# Side-chain requirements of a nanobody against a head decoration protein

The target was a head decoration protein, or possibly one domain of it, a type of protein found on the outside of bacteriophage capsids. Its binding site comprised a short helix, part of a strand and neighboring loops, with acidic and small polar residues alongside a tyrosine.

Target sequence: MIYNSNAVGMTKEILKRKLGAEYLVPMTIASTEFAYTDVIAAGTPIAADGTVAEDTVVDEYTSVSNAVGILLNDVYSDNPNGSLIKAFAVVNTANCPKNDSVSVITDAVKAALPLVCFE

Starting nanobody (VHH) sequence: QVQLVESGGGLVQAGGSLRLSCTASGRTFDIREMAWFRQAPGKERDRVSAIRIYYGRTWYHDSVKGRFTISRDNAKNTVYLQMNSLKPEDTAVYYCAALLREAETLDESSFYWGQGTQVTVSS

The two are predicted to dock like this:
């Protein structure tokens, strides 16, 4: 595991409530996701092929996400195996990543994961 | 098919600024990532900066971090590279490149390429 920063503050909890019945599945993160970073952060929406999910613009007012789950814990390039939250879970949206102060948990992502509650 | 058109290159004094633009057309909804590469004479083509078009994650080569900023205007299918505090070693042909969501590698053969725009920084 290669870190370019302090590990302090890397423990944000993605599950807002630990219900005990969360549907979690294993997922290997695609190698192309690590070309520019050594970590994919917990709370990142992930597509079925292990890539970071994309919101695809369908028309001026509509975007669709290919997300199939939310990454439970940070995943690193030297061990790219993680767990996705797929269902029956309460995700703390505030603790999920932001790009330029915009949450990665978009309306399109929420629509793609109807059995996940985003609070 | 993706077509990329760069603009904004030119001659500038060291310490100056330039803003490069790259407009995409064709299969633009399939674009996952757009990037800037540069190639100085006699050198290999280097990755400079990249942006995930919808996810928004950006990346910068260490040599340009803090001086260059990549951004996108999704409505115009255009990516920008704001280059500040330019140095003579930034002199190169700058290429815009696009990677589709179907790509399985980040090899140069997986990208669609623009024709390039010359940036020259005089000392």

All structures, and the effect of every mutation on binding, were computed rather than measured. Each mutant was built from the current lead, initially the starting design, and compared with it computationally. Residues are numbered sequentially along each chain, and CDR1, CDR2 and CDR3 denote the binder's variable loops.

## The loops facing the helix and strand

R32Y, in CDR1, scored below the starting design. The arginine had hydrogen-bonded to target T32, whereas the mutant could not be placed reliably. A rigid aromatic ring may have been a poor substitute for a long, flexible hydrogen-bond donor.

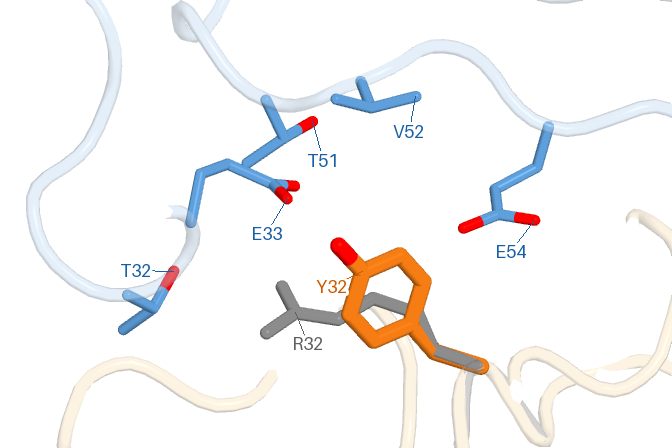
R32Y laid onto the earlier pose near target T32, E33 and E54, with the old side chain gray, the new one orange and target residues blue. Each close-up shows one of several predicted models, with close polar atoms joined by dashes; a bond that most other predictions lack is treated as absent in the text.

Pairing R32Y with R101V in CDR3 was also disfavored by the calculation. Binder R101 had rested against target E54 and T56 and hydrogen-bonded to the latter, which a valine side chain cannot do. No dependable pose emerged, and because R32Y was unfavorable alone, the cost of R101V remained unknown.

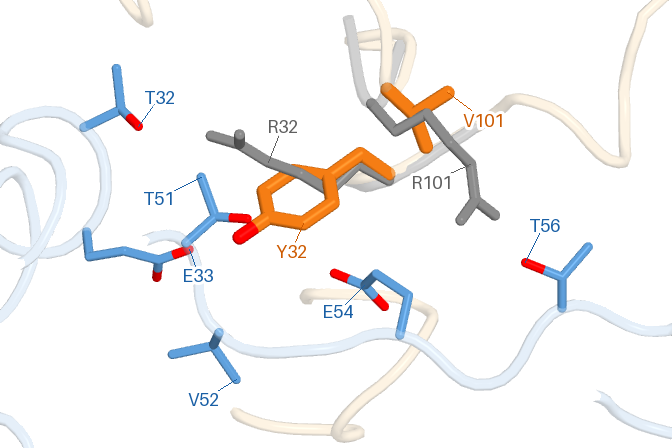
R32Y and R101V laid onto the earlier pose near target T32, E54 and T56.

The CDR2 mutant Y54L/G56V underperformed in silico. Binder Y54 had lain against target D55 and V57, while G56 only grazed target N99. Losing the ring or restricting a flexible glycine position could have been responsible, but the mutant's placement was too uncertain to tell.

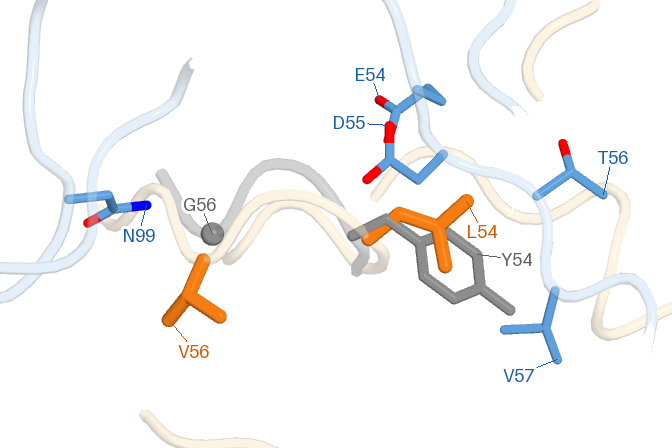
Y54L and G56V with target D55, V57 and N99.

## Around target Y36 and the edges of the site

F29M in CDR1, combined with W59V in CDR2, was computed to be unfavorable. Binder F29 had contacted target V57, and W59 had packed against target Y36. The new contacts were unresolved, although valine plausibly offered the target tyrosine too little surface.

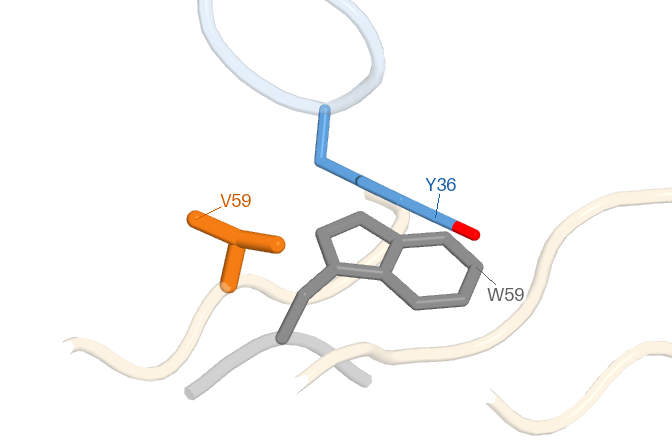
W59V beside target Y36.

W59Y, together with L106W in CDR3, was disfavored by the calculation. Both original residues had touched target Y36, and L106 had also met target T32 and A35. With no trustworthy pose, crowding by the new tryptophan could not be distinguished from reduced coverage by the smaller ring at binder position 59.

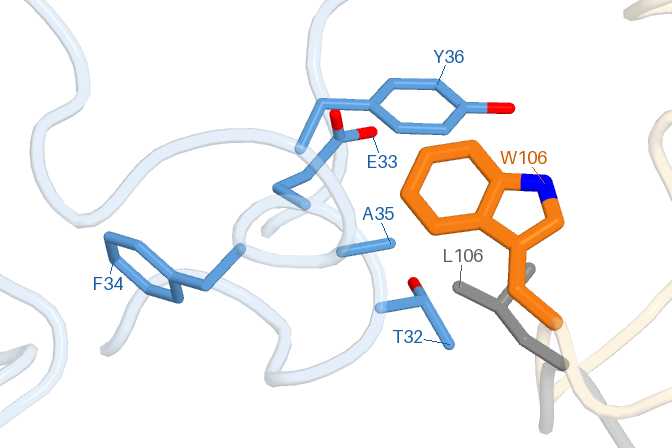
L106W beside target residues T32 to Y36.

F29L scored about level with the starting design and was not retained. The phenylalanine's contact with target V57 disappeared, and leucine found no steady partner, suggesting that this contact contributed little.

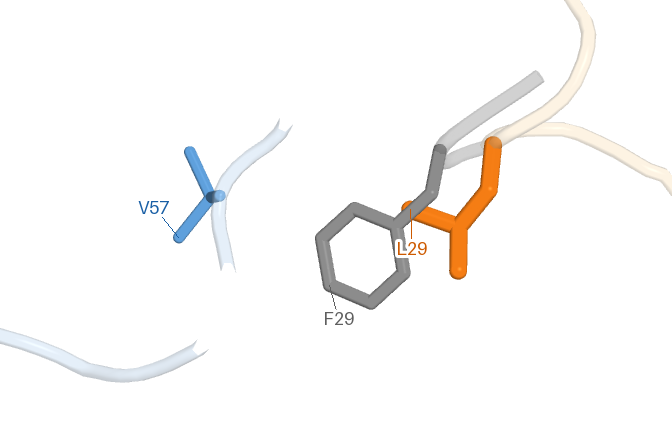
F29L near target V57.

Y55R in CDR2 with L106G scored below the current lead. Binder Y55 had packed against target T44, V52 and V104, its backbone hydrogen-bonding to target N99. Arginine introduced charge at this largely nonpolar contact, and glycine removed the side chain that had met target T32, A35 and Y36. Either might explain why no convincing pose was found.

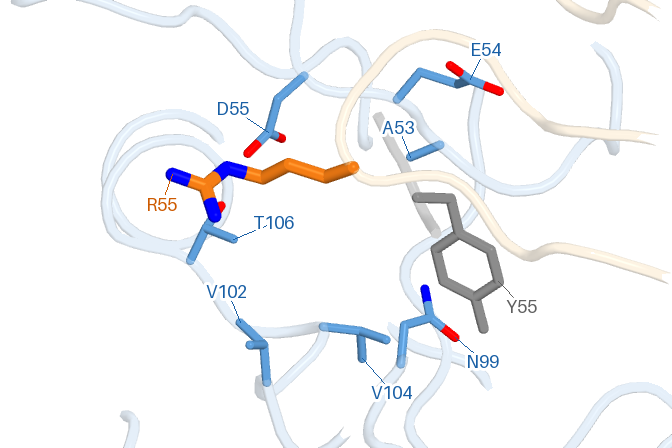
Y55R with target E54, D55, N99 and V104.

## Facing target T32, E33 and E54

R32T, accompanied by E104T in CDR3, underperformed in silico. Binder R32 had hydrogen-bonded to target T32, which E104 merely brushed. The mutant's geometry was uncertain, but threonine's short reach was a reasonable suspect, given the earlier result of replacing R32 alone.

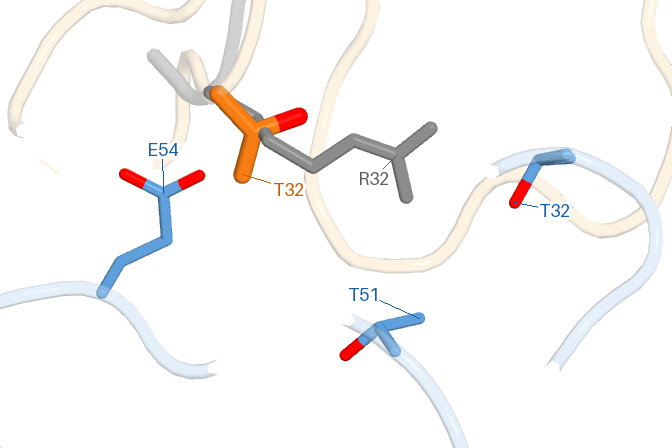
R32T with target T32, T51 and E54.

E33D in CDR1 with R57L in CDR2 was favored by the calculation and became the current lead. Binder D33 still packed against target Y36, though without the glutamate's hydrogen bond. L57 gave up the arginine's salt bridge to target E33 and settled against target N99.

The pose shifted, and binder R32 now formed a salt bridge with target E33, packed against target T32 and hydrogen-bonded to its backbone. Binder F29 and Y54 left target V57, and Y55 left target T44. Closer engagement of the helix may have outweighed these losses, but neither mutation could be credited separately.

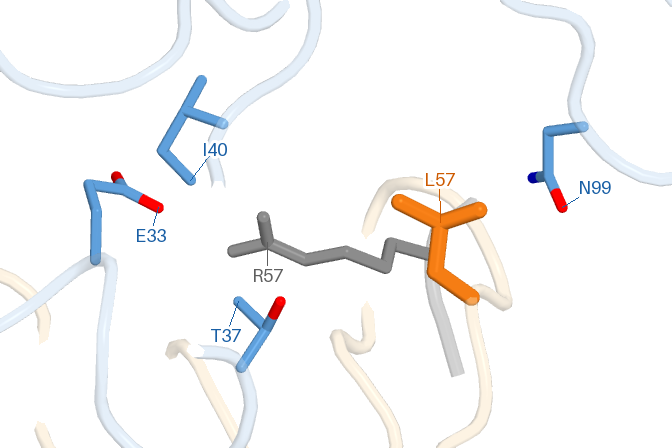
R57L with target E33, T37, I40 and N99.

On this background, R32V scored far below the current lead. Valine could supply neither the hydrogen bonds to target T32 nor the salt bridge to target E33, and no reliable pose remained. Like R32Y, this single mutation pointed to a need for reach and positive charge.

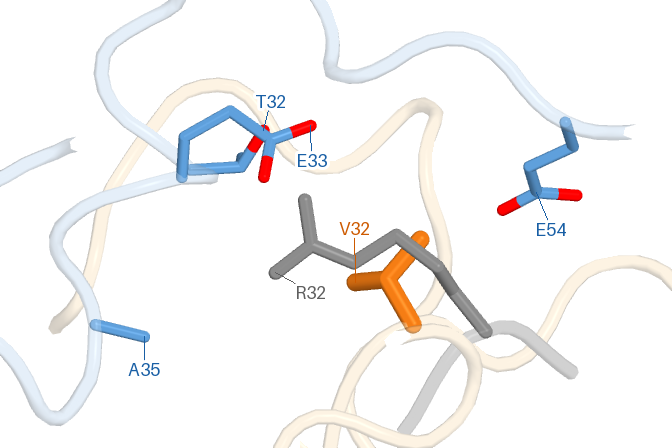
R32V with target T32, E33, A35 and E54.

R52Y, in CDR2, was computed to be strongly unfavorable. The arginine had bridged the carboxylates of target E33 and E54 and hydrogen-bonded to the backbone of target V52. The mutant could not be positioned with confidence, probably because a neutral ring could not compensate these neighboring negative charges.

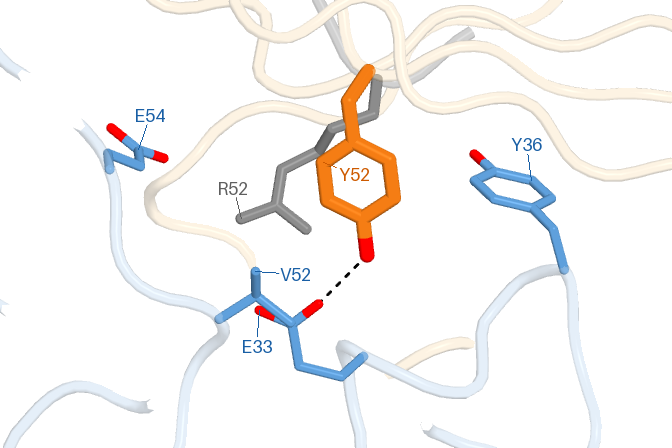
R52Y with target E33, Y36, V52 and E54.

## CDR2 beside target E54 and D55

Y54L with L99G in CDR3 underperformed by a wide margin in silico. In the current lead, binder Y54 lay against target E54 and D55 and hydrogen-bonded to the side chain and backbone of D55. Binder L99 had no persistent target contact. The mutant's pose was indeterminate, leaving the lost tyrosine interactions and a loosened CDR3 as possible causes.

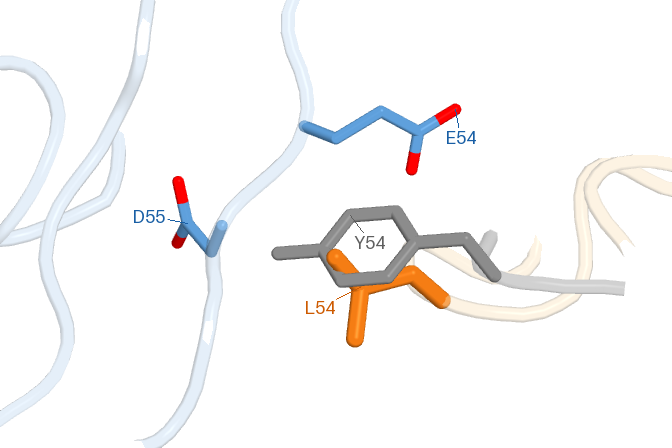
Y54L beside target E54 and D55.

Y55F scored far above the current lead and replaced it. The tyrosine had contacted target V52 and N99, hydrogen-bonding to the backbone of target A53 and, through its own backbone, to N99. Phenylalanine instead packed against target E54 and D55 in a shifted pose.

Binder A35 in CDR1 and F37 in the framework now reached target Y36, and framework R47 gained a hydrogen bond to the backbone of target F34. Meanwhile, binder R32 stopped packing against target T32, and Y54 lost its packing with target E54 and its bond to the D55 backbone. Removing the hydroxyl may have freed the binder to close more fully around target Y36.

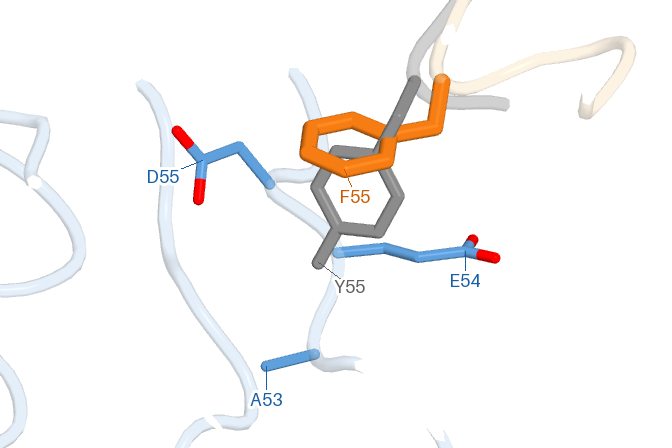
Y55F near target A53, E54 and D55, with the old binder laid onto the new pose.

## The flanks of target Y36 and the periphery

W59L with L106Y was disfavored by the calculation. Binder L59 kept the tryptophan's contact with target Y36 but not T37, and Y106 kept the leucine's contact with target A35 but not S31. Binder R47 lost its hydrogen bonds to the backbone of target F34 and A35 and its packing against T37. New contacts, of binder R32 with target T32 and F55 with target V52, apparently did not compensate. The mutations' separate effects were unresolved.

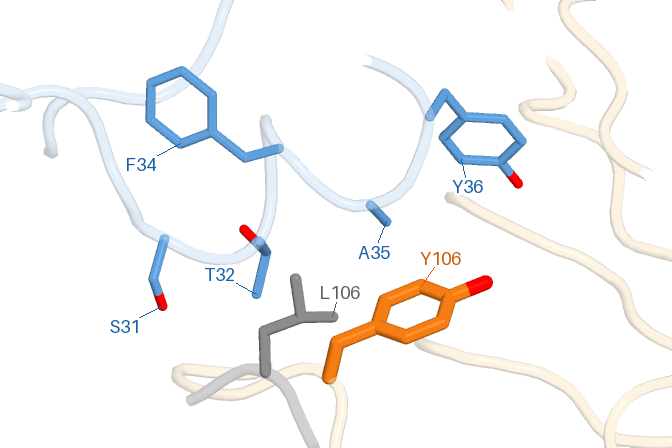
L106Y with target S31, A35 and Y36.

F29D with Y54L outperformed the current lead in silico, and both mutations were carried forward. Neither position had a steady target contact before or after, so the contacts did not explain the gain. Y54L had appeared in unfavorable mutants while the tyrosine still engaged the target, and may have become tolerable once the pose moved.

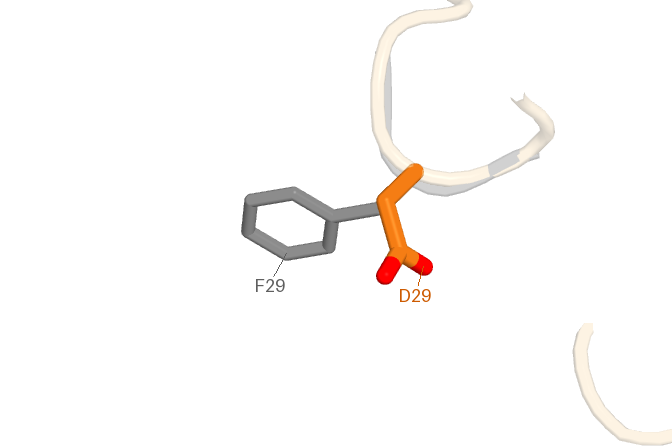
F29D, with no target residue close enough to be drawn.

The CDR3 mutant E104H/T105H was computed to be roughly neutral, leaving the current lead unchanged. The backbone hydrogen bond from binder E104 to target S31 gave way to a glancing contact, while position 105 only skimmed target S31 and T32 with either side chain. This edge appeared to contribute little.

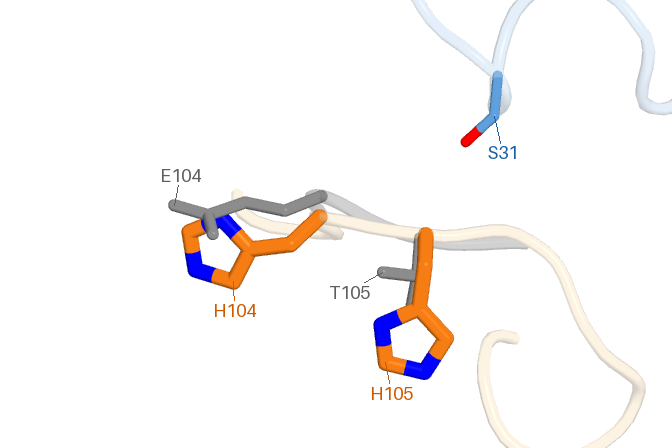
E104H and T105H near target S31.

## The interface as a whole

The best design carried F29D, E33D, Y54L, Y55F and R57L. It scored far above the starting nanobody, and its interface was predicted with confidence.

Final sequence: QVQLVESGGGLVQAGGSLRLSCTASGRTDDIRDMAWFRQAPGKERDRVSAIRILFGLTWYHDSVKGRFTISRDNAKNTVYLQMNSLKPEDTAVYYCAALLREAETLDESSFYWGQGTQVTVSS

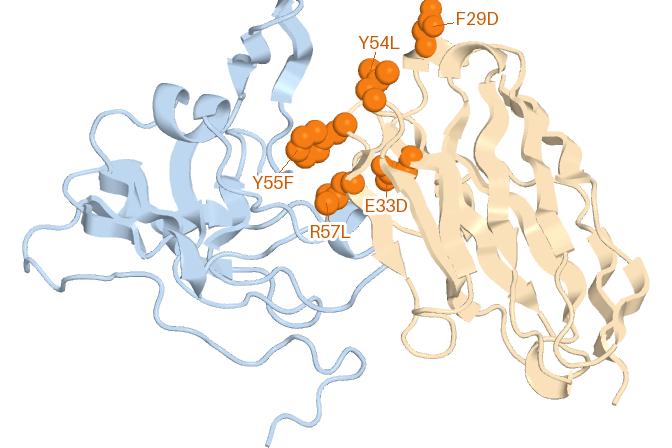
The final complex, with the target pale blue, the binder pale orange and side chains that differ from the start as orange spheres.

The predictions favored long, positively charged side chains opposite the target's acidic residues. Binder R32 engaged target T32 and E33, and R52 bridged target E33 and E54; replacing either alone was unfavorable. Binder R101 paired with target E54, while R47 paired with target D38 and bonded to the backbone of F34 and A35, although neither arginine was tested in isolation.

They also favored a mostly hydrophobic enclosure for target Y36, formed by binder A35, F37, R47, A50, W59 and F111, with D33 supplying a hydrogen bond in the final model. Nearby, binder L106 covered target S31 and A35. In CDR2, phenylalanine at position 55 gave the clearest individual gain, whereas leucine at 57, against target N99, was supported only jointly with E33D.

On these predictions, a binder should avoid neutral replacements for R32 and R52 and a restored hydroxyl at position 55. Shrinking W59 or resizing L106 also looked unwise, though only in paired mutants. Binder positions 29, 104 and 105 offered more freedom, and position 54 appeared to accept leucine once it no longer engaged the target.